# Side-chain swaps in a minibinder against a bacterial STAS/SEC14 domain-containing protein

The target was a bacterial STAS/SEC14 domain-containing protein, possibly a single domain of it.

Target sequence: MPITSIIDHDLFYMEVFAGGPIGWEEVKTHLLEERLERGLSYRELIDARAATPAWSAAQAREIVALLSDFSRKSALGPTAIVVSSEFAFGMIRMLEILLEDVCIVKPFHDYDEAAQWLRNTKRL

Starting binder sequence: SEEEEARGRFNRAADRILLDVLRRIAVAGPGAIREHVRILNRGIRRLERERRRADRALAEIAQ

Modelled complex:
Amino acid sequence: MPITSIIDHDLFYMEVFAGGPIGWEEVKTHLLEERLERGLSYRELIDARAATPAWSAAQAREIVALLSDFSRKSALGPTAIVVSSEFAFGMIRMLEILLEDVCIVKPFHDYDEAAQWLRNTKRL
Amino acid sequence: SEEEEARGRFNRAADRILLDVLRRIAVAGPGAIREHVRILNRGIRRLERERRRADRALAEIAQ
Repeated sequence: MPITSIIDHDLFYMEVFAGGPIGWEEVKTHLLEERLERGLSYRELIDARAATPAWSAAQAREIVALLSDFSRKSALGPTAIVVSSEFAFGMIRMLEILLEDVCIVKPFHDYDEAAQWLRNTKRL
Repeated sequence: SEEEEARGRFNRAADRILLDVLRRIAVAGPGAIREHVRILNRGIRRLERERRRADRALAEIAQ
């Protein structure tokens, strides 16, 4: 599985690992699983340092559309995504800007910085 | 509403920017990694400008 999750329903927190090529189908499946597990409102830390984005800039719109749809029914929790490459960082930055009025998503290169930010971020 | 129009303008501008980024990455070719990053960063700056424009428009409506 290119995306795996550990969900803590007591702390309202998810830790997610992403490895290998991550395209639109992988993202869609992950988001649908979060909804099924009732974790959309949780704080989410995604360690994606072993992953490469395989979605196009145009497919970013599909991600935005799905999250927008979810946001109408549930407050979405903040997500910190840790990446290794500048390209991946930029792809997540684009999502951050596109999602500004939907949810909080922020890229990081440093895992500890991401975890600290996530602990301190207010929900939308 | 004026709010819906302001958000619509952002969404249409964002669409144009995303398509332009995709086109420029394709023209640069699959091996031009540093050029892909440059194209992406330029697109990000364009999106940021459009987001700020939308924010200002919404703020003016709220006054």

All structures and outcomes here were computed, and none was tested by experiment.

1. Owing to a swap of R to F at position 51, in the binder's second helix, the predicted complex weakened greatly. R51 had made a salt bridge with target E100, donated a hydrogen bond to the backbone of target I97, and rested against both residues. The mutant could not be placed reliably on the target, so its contacts were unknown. A phenyl ring has neither a charge nor a hydrogen-bond donor, which probably accounted for the loss. The starting design remained the parent sequence, on which the next swap was made.

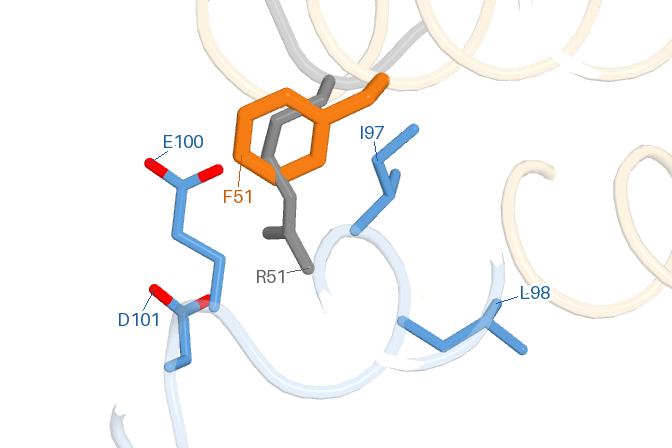
R to F at binder position 51, with the old side chain in gray, the new one in orange, and target I97, L98, E100 and D101 in blue. Dashes in these pictures mark polar contacts in a single prediction; a bond that most other predictions lack is treated as absent in the text.

2. With L to R at position 40, also in the second helix, predicted binding fell sharply. L40 had lain on a nonpolar patch formed by target F87, G90, M91 and M94, and no dependable bound arrangement emerged for the mutant. Burying a charge means stripping away its water, and this patch probably offered arginine nothing in return. The swap was dropped.

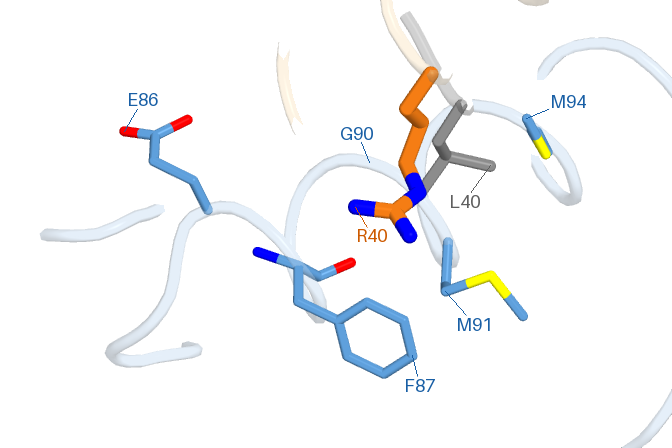
L to R at binder position 40, beside target E86, F87, G90, M91 and M94.

3. The swap of I to V at position 44, one helical turn further along, seemed to help predicted binding. I44 had touched target G90, R93 and M94, whereas V44 reached only R93 and M94. Binder D15 also stopped resting against target R61. These losses did not explain the gain, although valine, which keeps isoleucine's branching with one carbon fewer, may have fitted a tight space more easily. This mutant became the parent sequence.

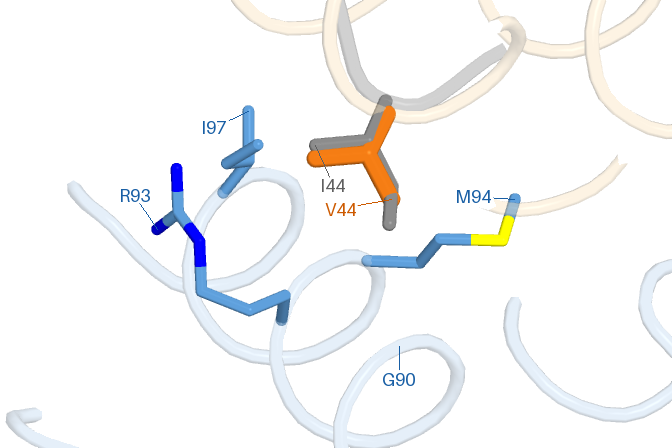
I to V at binder position 44, with target G90, R93, M94 and I97.

4. Owing to L to W at position 18, in the first helix, the modelled complex weakened. L18 had sat among target A57, R61 and M94. Tryptophan kept A57 and M94 and reached target A60, M91 and L98, but left R61. Elsewhere, binder L22 met target A57, while binder L40 lost target M94. The large ring may have won its wider reach by disturbing the neighbouring packing, and leucine was retained.

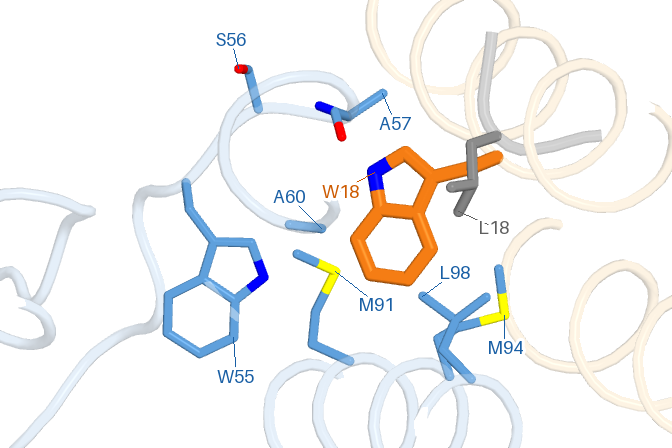
L to W at binder position 18, among target W55, S56, A57, A60, M91, M94 and L98.

5. With L to M at position 18, predicted binding held about steady. Methionine touched target A57, R61 and M94 just as leucine had, and binder L22 gained contact with A57. A flexible nonpolar side chain of similar volume apparently did the same job. Since it offered no clear advantage, the parent sequence kept L18.

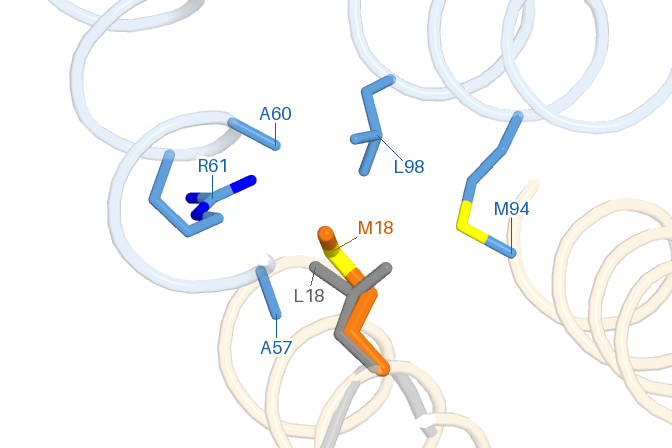
L to M at binder position 18, with target A57, A60, R61, M94 and L98.

6. The swap of R to L at position 51 seemed to hurt predicted binding badly. In the parent sequence, R51 formed salt bridges with target E100 and D101 as well as its hydrogen bond to the target I97 backbone. The mutant had no trustworthy placement and was set aside. Leucine could mimic the nonpolar stem of arginine but not its charged tip, which suggested that the tip was what mattered.

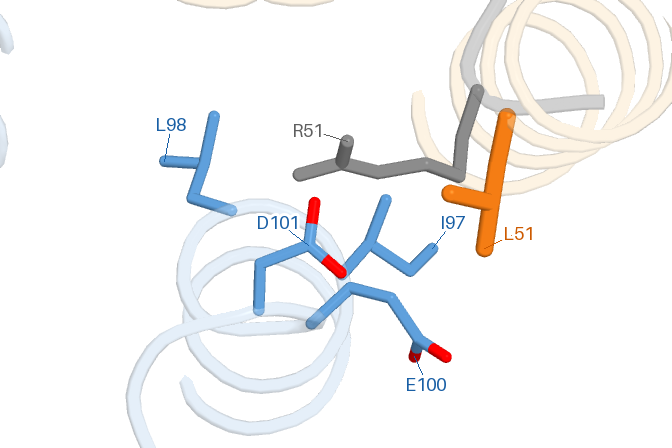
R to L at binder position 51, near target I97, L98, E100 and D101.

7. Owing to L to Y at position 47, in the second helix, the computed complex became far weaker. L47 had nestled against target M94 and I97, both nonpolar. Where the mutant sat was uncertain, but tyrosine's long, rigid ring may have been too bulky here, or its hydroxyl may have lacked a partner. L47 stayed.

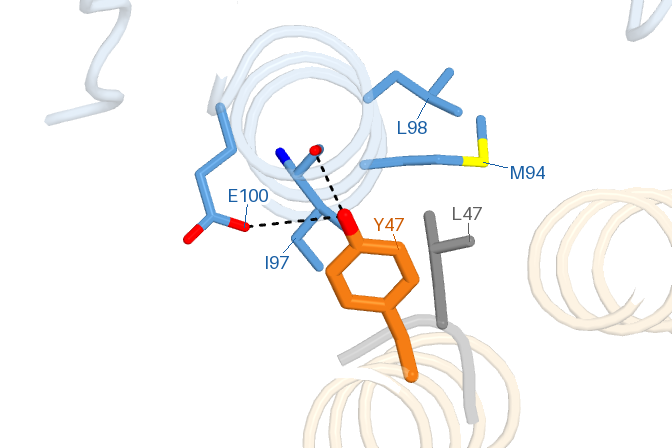
L to Y at binder position 47, with target M94, I97, L98 and E100.

8. With L to V at position 40, predicted binding improved. Valine kept leucine's contacts with target F87, G90 and M91 but fell short of M94. Binder V44 now met target G90, binder L18 traded target M94 for L98, and binder R52 lost a salt bridge with target E100. Glycine has no side chain, so a shorter residue facing G90 may have let the second helix settle more snugly there. V40 joined V44 in the parent sequence.

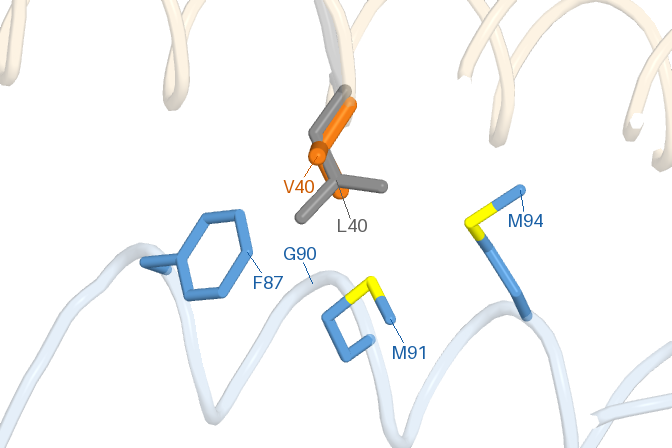
L to V at binder position 40, facing target F87, G90, M91 and M94.

9. The swap of V to F at position 44 appeared to damage modelled binding severely. V44 had contacted target G90, R93 and M94, while phenylalanine touched R93 and I97. Binder E48 lost both its salt bridge with R93 and its contact with I97, and binder L18 left target R61. New contacts from binder L22, I25 and L47 to target S56, F87 and L98, respectively, did not compensate. The ring was probably too large for the space at G90 and shifted the interface, and it was not kept.

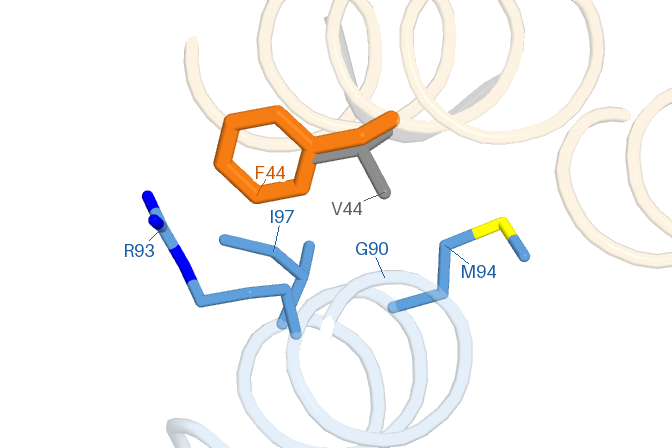
V to F at binder position 44, beside target G90, R93, M94 and I97.

10. Owing to L to N at position 18, the predicted complex lost much of its strength. Leucine had spanned target A57, R61 and L98, but asparagine touched only A57. Binder L19 and L22 also came against A57, and L22 against target S56. Asparagine resembles leucine in outline, so its polar amide was the likely problem at a site that had accepted methionine. The parent sequence was unchanged.

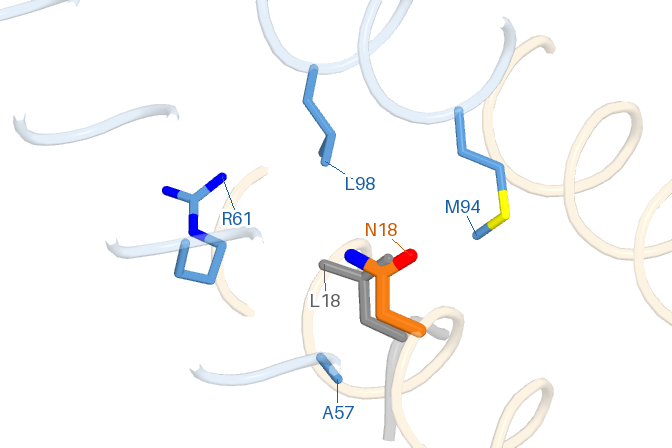
L to N at binder position 18, with target A57, R61, M94 and L98.

11. With R to E at position 51, computed binding weakened drastically. R51 had hydrogen-bonded to the backbone of target I97 and L98 and paired with target E100 and D101. Glutamate lost these bonds and set its negative charge against E100, where repulsion was likely. Binder L18 also lost target R61 and L98, and binder E48 lost I97, although binder L22 gained target S56 and A57 and binder I25 gained target F87. The mutant was discarded.

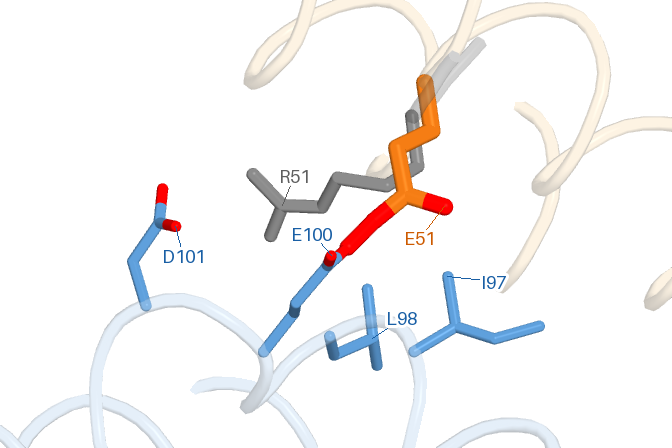
R to E at binder position 51, alongside target I97, L98, E100 and D101.

12. The swap of V to M at position 44 seemed very harmful to predicted binding. Valine had fitted against target G90, R93 and M94, whereas the mutant gave no well-defined complex. Methionine is nonpolar and flexible, yet it fared badly, as phenylalanine had. Together with valine's advantage over isoleucine, this pointed to a need for a compact side chain, and V44 remained.

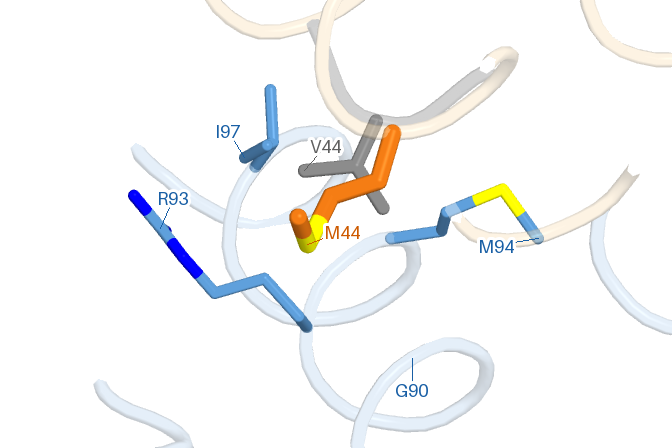
V to M at binder position 44, with target G90, R93, M94 and I97.

13. After L to I at position 22, in the first helix, the modelled complex stayed about as strong as before. L22 had only grazed target S56 and A57, and isoleucine made firmer contact with A57. Rearranging nonpolar bulk here apparently counted for little, and the swap was not carried forward.

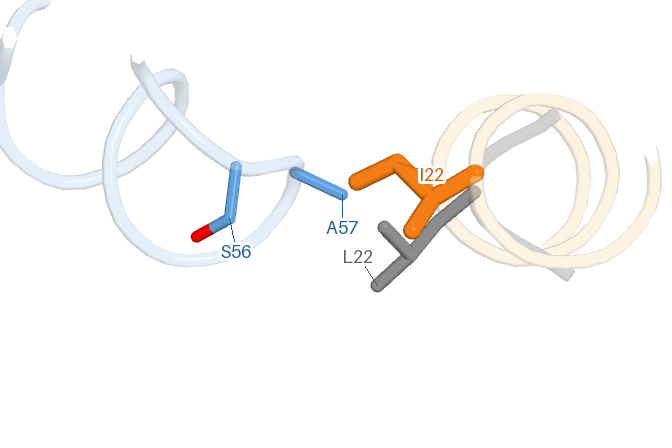
L to I at binder position 22, next to target S56 and A57.

14. With R to D at position 51, predicted binding dropped steeply. Aspartate still touched target I97, but arginine's backbone hydrogen bonds and salt bridges were gone, and a negative charge again lay near target E100. Both nonpolar and acidic replacements had now done poorly, so losing arginine's polar bonds was probably costly even without repulsion. R51 was kept.

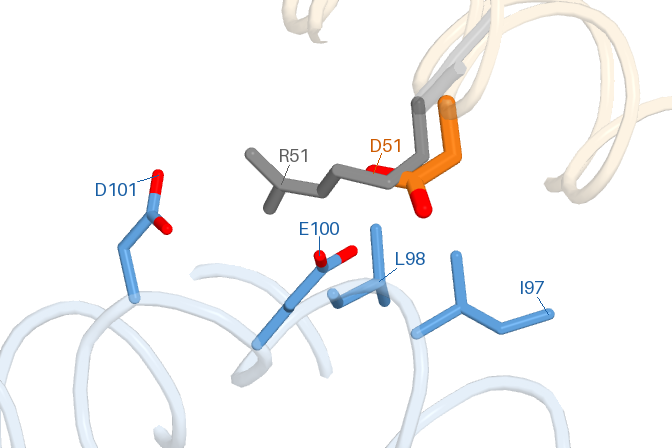
R to D at binder position 51, with target I97, L98, E100 and D101.

15. The swap of L to E at position 47 appeared to cost a great deal of predicted binding. Leucine had covered target M94 and I97, and the mutant could not be positioned with any certainty. A carboxylate would be expected to prefer water to that nonpolar surface. Read alongside tyrosine, the result suggested that the site suited a moderately sized, wholly nonpolar residue, and L47 stayed in place.

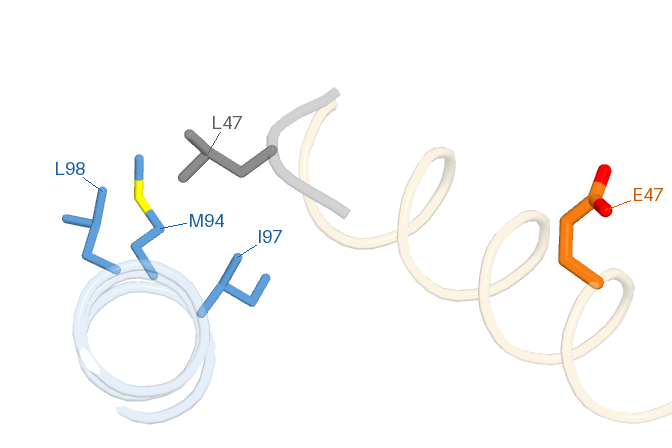
L to E at binder position 47, with the mutant laid onto the pose of the parent sequence beside target M94, I97 and L98.

16. Owing to L to D at position 22, the predicted complex strengthened. Where leucine had merely brushed target S56 and A57, aspartate lay against both and hydrogen-bonded to the backbone of target A57 and A58. Those residues begin a helix, where exposed backbone NH groups tend to welcome a negative acceptor, so aspartate probably acted as a helix cap. Binder N11 also gained contact with target R61, and binder V40 with target M94. D22 entered the parent sequence.

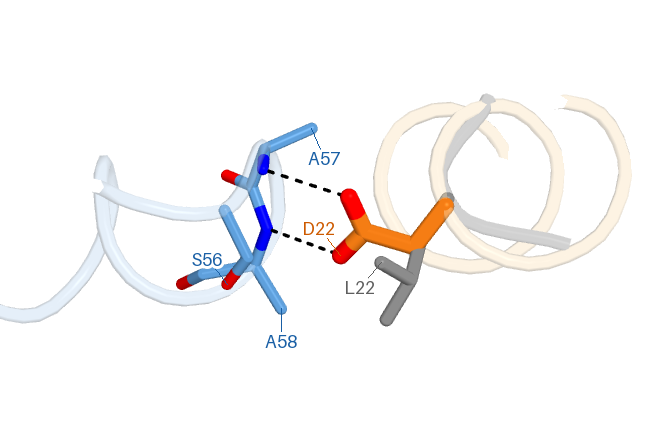
L to D at binder position 22, with target S56, A57 and A58.

17. With N to Q at position 11, in the first helix, modelled binding held roughly level. N11 had leaned on target R61 and hydrogen-bonded to it, whereas the longer glutamine made only glancing contact. Binder R51 gained a salt bridge with target D101, while binder V40 lost target M94. These changes may have offset one another, or the hydrogen bond may have been worth little. N11 was retained.

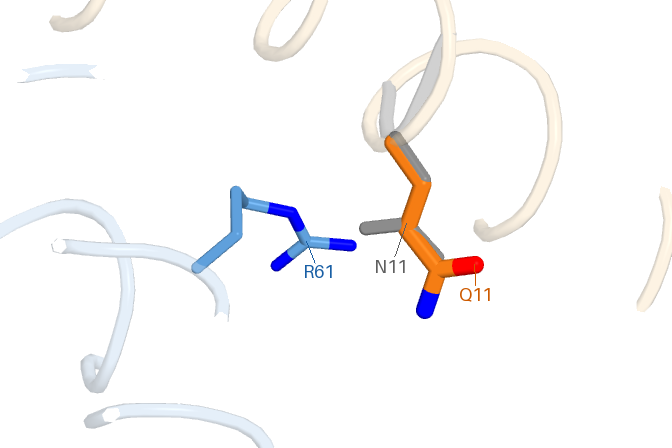
N to Q at binder position 11, beside target R61.

The best design was mutant 16, which carried I to V at position 44, L to V at position 40 and L to D at position 22. It ranked far above the starting design in the predictions, and its interface was modelled with confidence.

Final binder sequence: SEEEEARGRFNRAADRILLDVDRRIAVAGPGAIREHVRIVNRGVRRLERERRRADRALAEIAQ

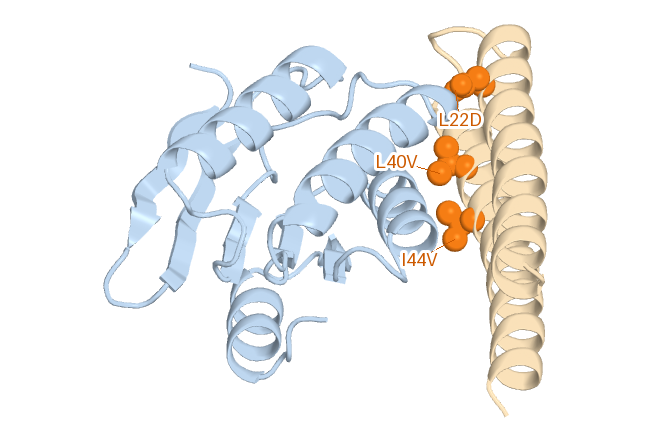
The whole final complex, with the target in pale blue, the binder in pale orange, and the side chains that differ from the start as orange spheres.

The predictions favored a binder with a closely fitted nonpolar core. On the second helix, this meant compact valines at positions 40 and 44, facing the target surface around G90 and M94, and leucine at position 47 against target M94 and I97. On the first helix, position 18 suited a medium-sized nonpolar residue, leucine or methionine, near target A57 and R61.

Around that core, they favored charged side chains that bonded to the target's backbone: arginine at position 51, reaching target I97 and L98 while pairing with E100, and aspartate at position 22, at target A57 and A58. Position 11 accepted either asparagine or glutamine. Binder R7, D15 and E48 formed modelled salt bridges with target D101, R61 and R93, respectively, but no swap tested their worth. The predictions argued against aromatic rings at positions 18, 44 and 47, a long side chain at 44, polar or charged residues at 18, 40 and 47, and nonpolar or acidic replacements for R51.